Interviewer: The target is a response regulatory domain-containing protein from Desulfovibrio, possibly just one domain of it, and the binder is a 113-residue nanobody, numbered sequentially along its chain.

Target: MLLIANKATQSPDDQNQNPEAPMQKHILLVDSDAESLNRMSQVLRQSNYQVSVASSCDESLHLVNNCKPDCIIFDVELQGTSGTILYSRLRRNSQTRDIPAIVCTNVGPRPVCFGTGVPVLSKNCPGDVLLGAVSAAVAC

Starting design: EVQLVESGGGVVQPGGSLRLSCVASRISVRERGMAWYRQTPGNQRDWLATILDNGRTIYADSVKGRFTVSRDNAKNTVYLQMNSLRPEDTALYYCRDRQDGYWGQGTLVTVSS

The predicted pose of the binder on its target:
């Protein structure tokens, strides 16, 4: 048997993939509520997004600086601080200020500190509404 | 079915050390970020430390310098080395995968004089 060839073996990197294949987009979900995280993570993962989860502002800031996600989705209510503080810190850092952001929260409709282009969704929104917002955010 | 199983908890005196383990099944710790949290009764789980898929580690300020997260890819296991333990470190400790958010069952650490 010849194997080799076709050999899977040899050229691991160059046979690995089409260089023009799109890379999987990475979404960071930030929410202290485990049920919301599990639901949103499953919806996004089923649509072929890479998902990382975080539950606090501190954790999220460290992840963003180390992973550079393509989009961040966050709740206004976070343990230990507010999502408005997370957003403000992201926008003050030149390396993170351009990361698209989506607010997903059930806290009242007054997040006046967010930019006019930041979508605000209910945590109970249908999965296709979430996916539509994410798709629009990562396409830009 | 994905499972994360923590172990290594126990009773230790202040200033002591413990190493916690989290063995994963049906997911790979090599390919994922993994994190440690702890919980006291009546409170939400507090983030402590993360090891990223590229091997970098990050820590909450409350444990930086005392706790070290590491992994053993051959055993599909993540560790939390806890040194200079304090009574405030008494809690139920959980590991969690950072991509799908699965939780383990927890292992209890008690630091008491």
């Amino acid at each position: 048997m010849l194997l080799i060839a076709n050999k899977a073996t040899q050229s691991p990197d160059d046979q690995n993939q089409n260089p023009e294949a799109p890379m999987q987009k990475h979404i960071l979900l930030v929410d202290s509520d485990a049920e919301s995280l599990n639901r949103m993570s499953q919806v996004l993962r089923q649509s072929n997004y890479q998902v990382s989860v975080a539950s606090s502002c501190d954790e999220s800031l460290h992840l963003v600086n180390n992973c550079k996600p393509d989009c961040i989705i966050f709740d206004v209510e976070l343990q230990g601080t507010s999502g408005t503080i997370l957003y403000s810190r992201l926008r003050r850092n030149s390396q993170t200020r351009d990361i698209p952001a989506i607010v997903c929260t059930n806290v009242g409709p007054r997040p006046v500190c967010f930019g006019t282009g930041v979508p605000v969704l209910s945590k109970n929104c249908p999965g296709d509404v979430l996916l539509g917002a994410v798709s629009a955010a990562v396409a830009c | 079915e994905v499972q994360l199983v923590e172990s290594g908890g126990g009773v230790v005196q202040p200033g002591g050390s413990l190493r916690l383990s989290c063995v994963a099944s049906r997911i790979s710790v090599r390919e994922r970020g993994m994190a440690w949290y702890r919980q006291t009764p009546g409170n939400q789980r507090d983030w402590l430390a993360t090891i990223l898929d590229n091997g970098r580690t990050i820590y909450a300020d409350s444990v930086k310098g005392r706790f070290t997260v590491s992994r053993d890819n051959a055993k599909n296991t993540v560790y939390l080395q806890m040194n200079s333990l304090r009574p405030e470190d008494t809690a139920l400790y959980y590991c969690r995968d950072r991509q799908d958010g699965y939780w383990g069952q927890g292992t209890l650490v008690t630091v008491s004089s």

How does this design sit on the target?

Designer: The prediction doesn't settle on a reliable placement. All structures and binding outcomes here are computed, and none is measured. We compare each mutant with the reference, the best design so far.

Interviewer: Take p.Leu52Arg in the binder's CDR2, where leucine has no established partner. Is this mutant a stronger binder?

Designer: No, it's predicted to be weaker. Swapping a nonpolar side chain for a long, positive one leaves the placement uncertain, so there are no contacts to explain the loss.

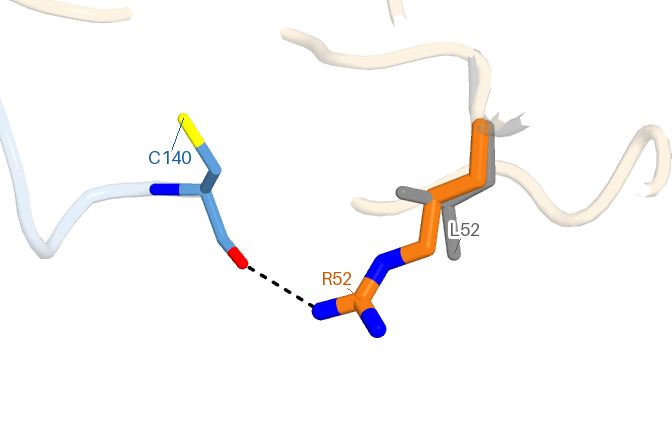
Binder substitution p.Leu52Arg near target Cys140, with the old binder overlaid on the new pose; close-ups show the old side chain gray, the new orange and target residues blue. The close-ups each come from a single predicted structure, whose polar contacts are dashed; the text goes by what most predictions agree on, which may be fewer bonds.

Interviewer: Suppose someone swaps in p.Leu52Ala instead, trimming that leucine to a methyl group. Would that be an upgrade?

Designer: No, a predicted downgrade, again without a dependable pose. Neither adding charge nor removing bulk helps here.

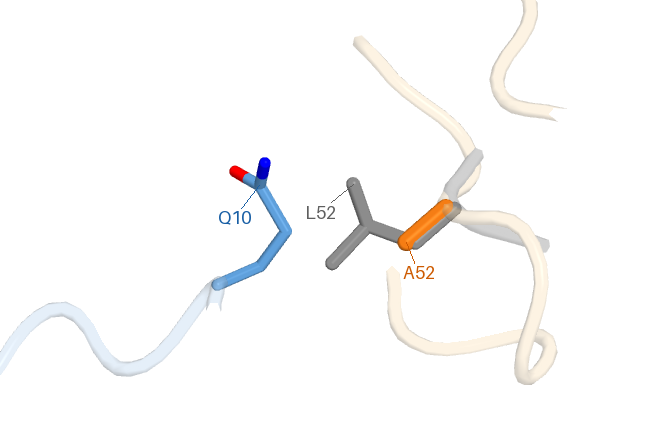
Substitution p.Leu52Ala near target Gln10, with the old binder overlaid on the new pose.

Interviewer: Would you expect p.Thr50Lys + p.Arg98Val, in CDR2 and CDR3, to help engagement? Neither original residue has a known contact.

Designer: No, the pair should hinder it. The modelled binder stays unsettled, and I can't separate the two effects.

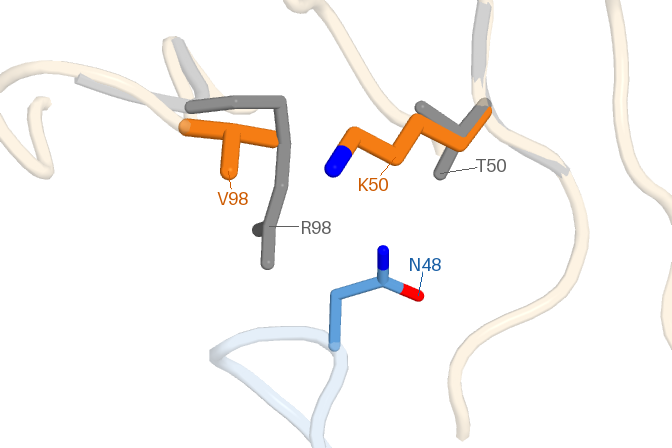
Substitutions p.Thr50Lys + p.Arg98Val with target Asn48, the old binder overlaid on the new pose.

Interviewer: Ile58 in CDR2 also has no defined partner. Is p.Ile58Thr worse at binding than the reference?

Designer: Yes, it's computed to be worse. Threonine is smaller and more polar, but without a trustworthy pose I can't say which matters.

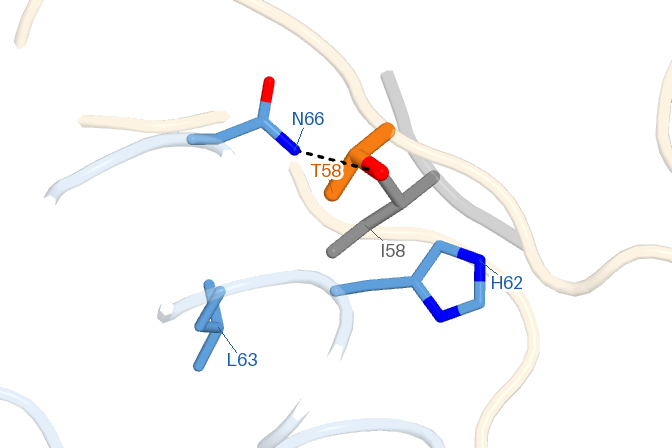
Substitution p.Ile58Thr with target His62, Leu63 and Asn66.

Interviewer: In CDR3, Gly101 has no side chain and no assigned contact. Does p.Gly101Met make a stronger binder?

Designer: Yes, far stronger in the prediction, and it becomes the reference. The binder now has a definite pose. Met101 rests against target Ala34, Leu37 and Ser55, and its backbone hydrogen-bonds to target Asn38. I infer that it covers a small nonpolar patch, and replacing flexible glycine may also steady the loop.

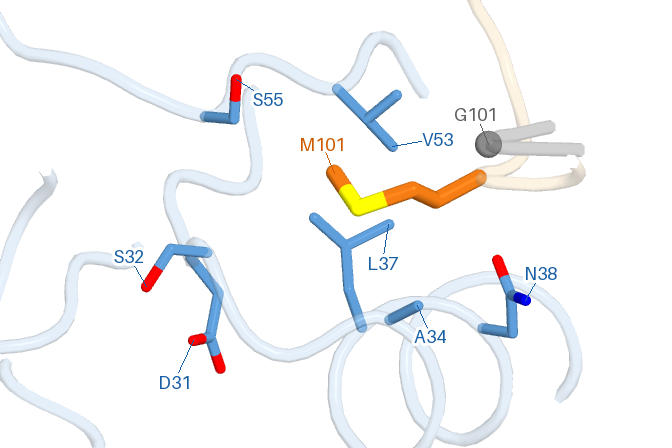
Substitution p.Gly101Met with target residues including Ala34, Leu37, Asn38 and Ser55.

Interviewer: In that pose, binder Ile58 lies against target His62 and Asn66. Would swapping in p.Ile58Val be an upgrade?

Designer: No, a modelled downgrade. Valine keeps both partners but is one carbon shorter, so it may cover that stretch of helix less fully. Threonine, similar in size to valine, also loses to isoleucine.

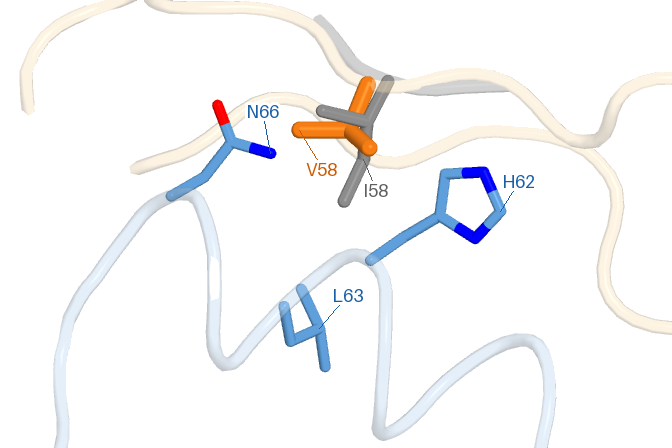
Substitution p.Ile58Val with target His62, Leu63 and Asn66.

Interviewer: Binder Leu52 now contacts target Cys67. Would you expect p.Leu52Tyr to help engagement?

Designer: No, it should hinder engagement badly, and the predicted placement becomes unreliable. Perhaps a rigid ring with a hydroxyl fits less well there than leucine's compact branch.

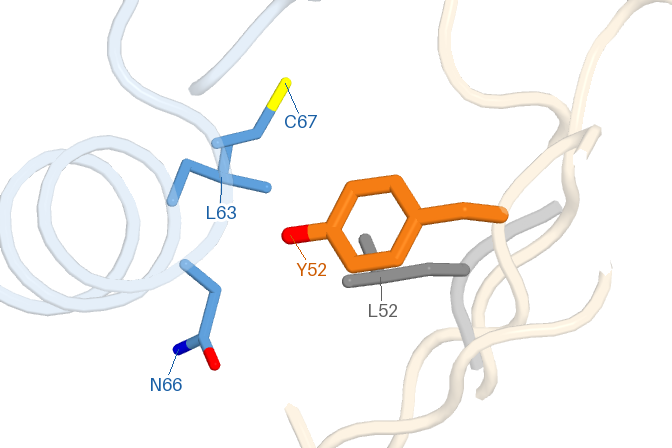
Substitution p.Leu52Tyr with target Leu63, Asn66 and Cys67.

Interviewer: Consider p.Arg56Tyr + p.Tyr102Trp. Arg56 in CDR2 grazes target Asn66, and Tyr102 in CDR3 leans on target Asn38. Is this mutant worse than the reference?

Designer: Yes, its predicted binding is worse. Tyr56 finds no lasting partner, while Trp102 still meets target Asn38. The added rings bring no new partners, though either substitution could cause the loss.

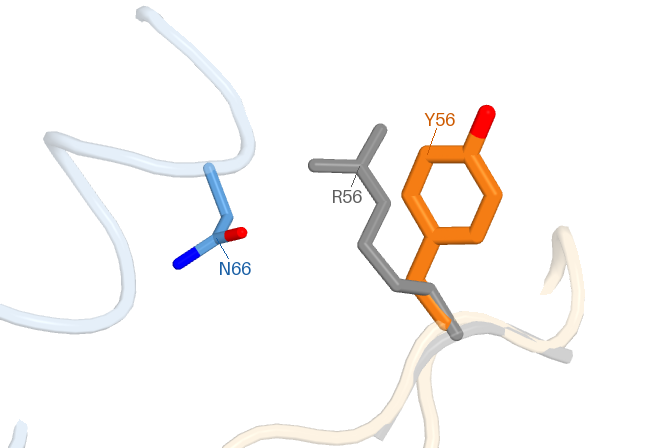
Substitution p.Arg56Tyr with target Asn66.

Interviewer: Asp53 in CDR2 only brushes target Gln50. Is the p.Asp53Leu mutant a stronger binder?

Designer: No, it's predicted to be much weaker, with no secure pose. Such a faint original contact doesn't explain so large a drop.

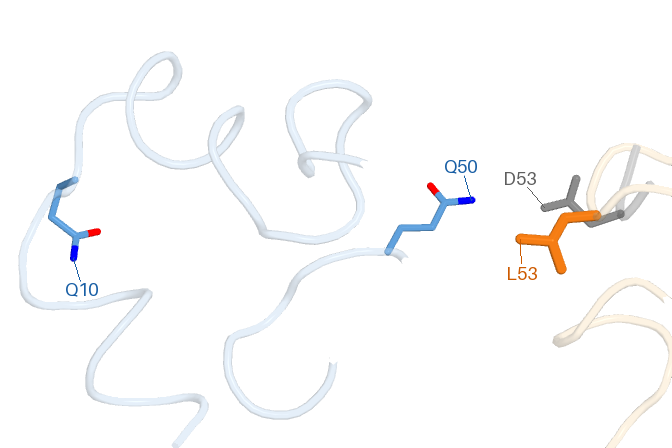
Substitution p.Asp53Leu with target Gln10 and Gln50.

Interviewer: Suppose we swap in p.Glu31Asp in CDR1, where glutamate makes no persistent contact with the target. An upgrade?

Designer: No, a large computed downgrade, and the pose becomes doubtful. The charge is unchanged and the side chain only a carbon shorter, so the contacts offer no explanation.

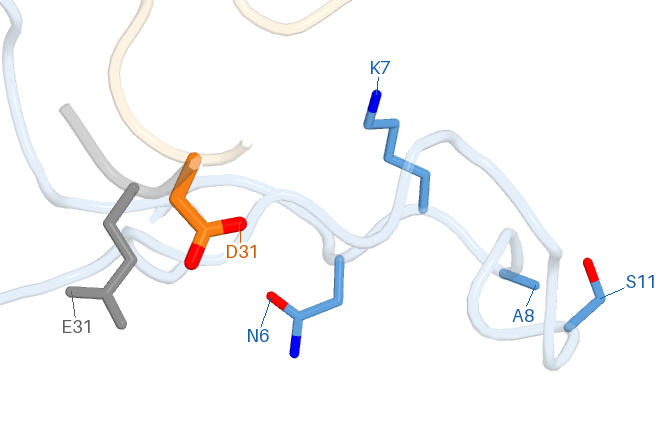
Substitution p.Glu31Asp with target Asn6, Lys7, Ala8 and Ser11.

Interviewer: Would you expect p.Asn54Leu + p.Tyr102Met to help? Asn54 in CDR2 has no regular partner, and Tyr102 sits against target Asn38.

Designer: No, they should greatly hinder engagement, and the model no longer places the binder reliably. Losing the ring beside target Asn38 could matter, but so could altering CDR2.

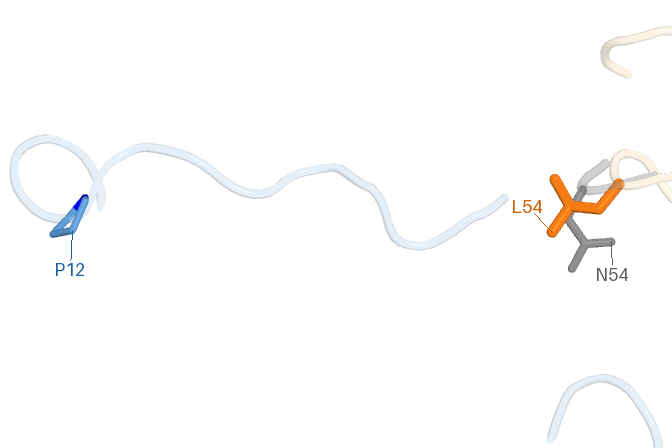
Substitution p.Asn54Leu with target Pro12.

Interviewer: Gln99 in CDR3 makes a backbone hydrogen bond to target Ser41. Is p.Gln99Leu worse at binding than the reference?

Designer: Yes, far worse by prediction, with the placement uncertain. Leucine has the same backbone groups, so I suspect glutamine's polar side chain suits these surroundings or supports the loop's shape.

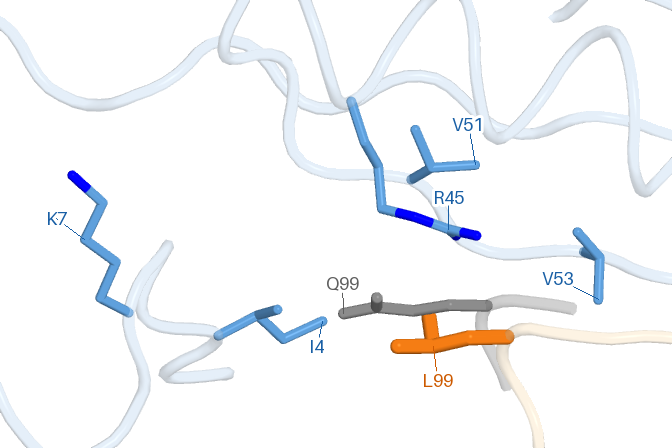
Substitution p.Gln99Leu with target residues including Arg45, Val51 and Val53.

Interviewer: Return to binder Asp53 and its glancing contact with target Gln50. Does p.Asp53Ser give a stronger binder?

Designer: No, a much weaker one in the model, again without a settled pose. A small polar residue fails as leucine does, so greasiness alone can't be the explanation.

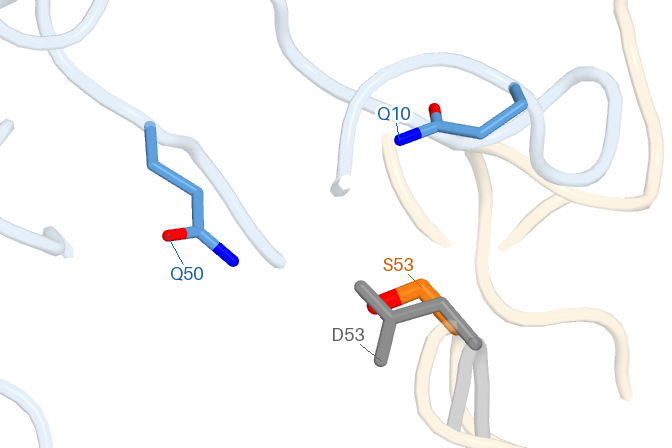
Substitution p.Asp53Ser with target Gln10 and Gln50.

Interviewer: Binder Met101 covers target Ala34, Leu37 and Ser55, with a backbone bond to Asn38. Would p.Met101Gln be an upgrade?

Designer: No, a steep predicted downgrade, leaving no clear placement. Glutamine has similar reach but ends in a polar amide, which probably suits the alanine and leucine patch poorly.

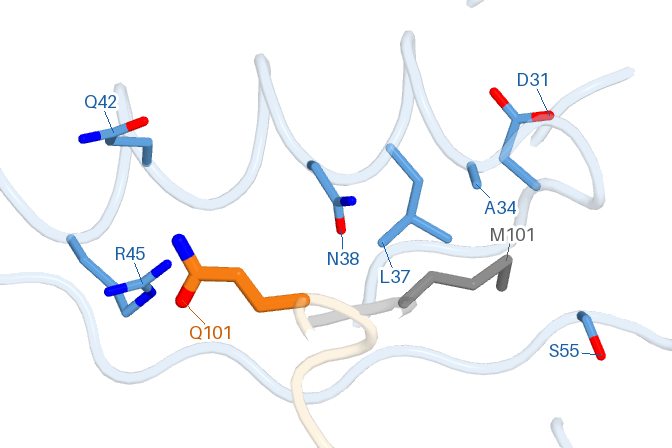
Substitution p.Met101Gln, overlaid on the earlier design's pose, with target residues including Ala34, Leu37, Asn38 and Ser55.

Interviewer: Next door, binder Asp100 forms a salt bridge with target Arg45. Would you expect p.Asp100Tyr to help engagement?

Designer: Yes, it should help, and we carry it forward. Tyr100 lies along target Asn38, Ser41, Gln42 and Arg45, hydrogen-bonding to the last two. Binder Gln99 gains a hydrogen bond to that arginine too. An exposed salt bridge competes with water, so a ring that covers the helix while keeping polar bonds plausibly offers more.

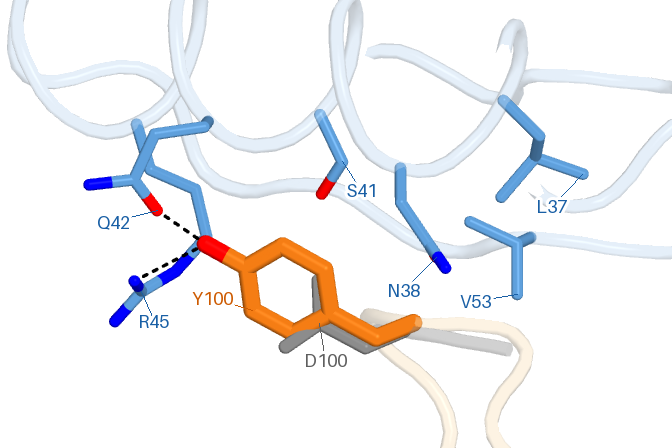
Substitution p.Asp100Tyr with target residues including Asn38, Ser41, Gln42 and Arg45.

Interviewer: Now p.Asp53Arg + p.Arg98Asn. Asp53 skims target Gln50, while Arg98 hydrogen-bonds to target Ser52 and pairs backbone to backbone with target Val53. Is this mutant worse than the reference?

Designer: No, it's predicted to be better and becomes the reference. Arg53 still only skims target Gln50, and Asn98 keeps the backbone pairing without the serine bond. The pose shifts: framework Tyr37 gains packing on target Ser55 and a hydrogen bond to its backbone, and binder Ile58 reaches target Leu63. Binder Tyr100 loses its bond to target Arg45, and Tyr102 leaves target Asn38. The new seating may explain the gain, but neither substitution can be credited alone.

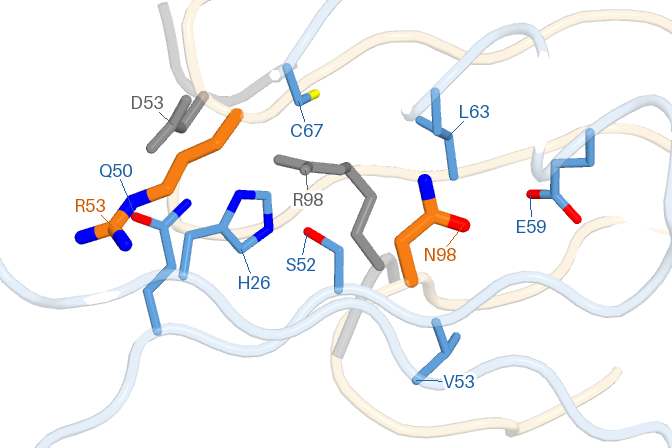
Substitutions p.Asp53Arg + p.Arg98Asn with target residues including Gln50, Ser52 and Val53.

Interviewer: Binder Met101 now touches target Ser32, Ala34 and Leu37, keeping its backbone bond to Asn38. Is p.Met101Ala a stronger binder?

Designer: Yes, stronger as modelled, so we keep it. Ala101 touches only target Leu37. Binder Tyr100 trades its packing on target Asn38 for a backbone hydrogen bond to it, and regains its bond to target Arg45. With the glycine and glutamine results, this suggests position 101 needs a nonpolar side chain, and in this background a small one may let the loop settle better.

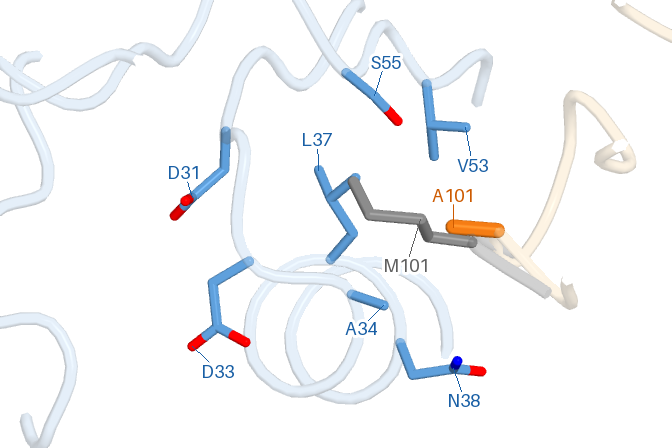
Substitution p.Met101Ala with target residues including Ala34, Leu37 and Asn38.

Interviewer: Binder Leu52 still rests on target Cys67. Suppose someone swaps p.Leu52Tyr into this reference. Would that be an upgrade?

Designer: No, a predicted downgrade. Tyr52 meets target Pro12, Asp13 and Leu63 instead. Binder Arg53 and Asn98 gain hydrogen bonds with target Asp13, and Tyr102 with target Asn38. However, binder Ile58 loses target Leu63, and Tyr100 loses its bond to target Arg45. The ring seems to disturb contacts worth more than those it brings.

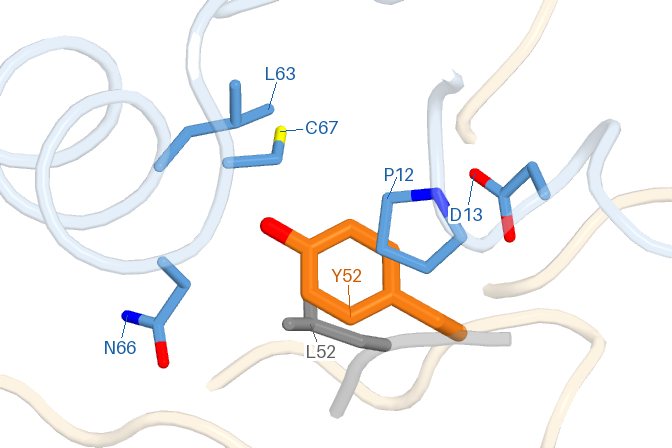
Substitution p.Leu52Tyr with target Pro12, Asp13, Leu63, Asn66 and Cys67.

Interviewer: Which design comes out best overall?

Designer: The one carrying p.Asp53Arg + p.Arg98Asn + p.Asp100Tyr + p.Gly101Ala. It has a confidently modelled interface and is predicted to bind far better than the start.

Final design: EVQLVESGGGVVQPGGSLRLSCVASRISVRERGMAWYRQTPGNQRDWLATILRNGRTIYADSVKGRFTVSRDNAKNTVYLQMNSLRPEDTALYYCRDNQYAYWGQGTLVTVSS

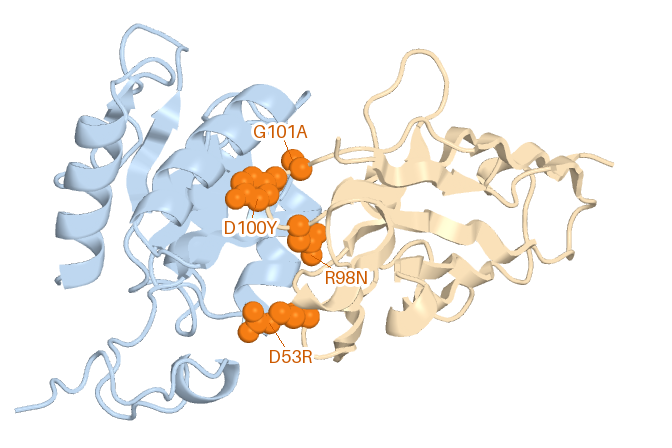
The whole final complex, with the target pale blue, the binder pale orange and side chains that differ from the start as orange spheres.

Interviewer: What does this target want from a binder?

Designer: The predictions favor a CDR3 fitted against the target helix running through Leu37 and Arg45. That means a small nonpolar residue at binder position 101 for target Leu37, tyrosine at 100 to cover and hydrogen-bond the helix, and polar glutamine at 99. Binder Asn98 pairs with the backbone of target Val53, while binder Arg96 bonds to that backbone and to target Ser55, and forms a salt bridge with target Glu59.

They also favor medium-sized aliphatic residues in CDR2, with Leu52 against target Cys67 and Ile58 across target His62, Leu63 and Asn66. The framework contributes too, though no mutant tests it: Tyr37 bonds to target Ser55, Ser56 and Glu59, Trp47 covers target Asp58, Glu59 and His62, Trp103 meets target Ser55, and Gln44 meets target Gln79.

They disfavor glycine or glutamine at binder position 101, leucine at 99, smaller residues at 58, and arginine, alanine or tyrosine at 52. Positions with little contact also call for care: aspartate at 31 and leucine or serine at 53 are heavily penalized, and arginine at 53 is supported only alongside Asn98.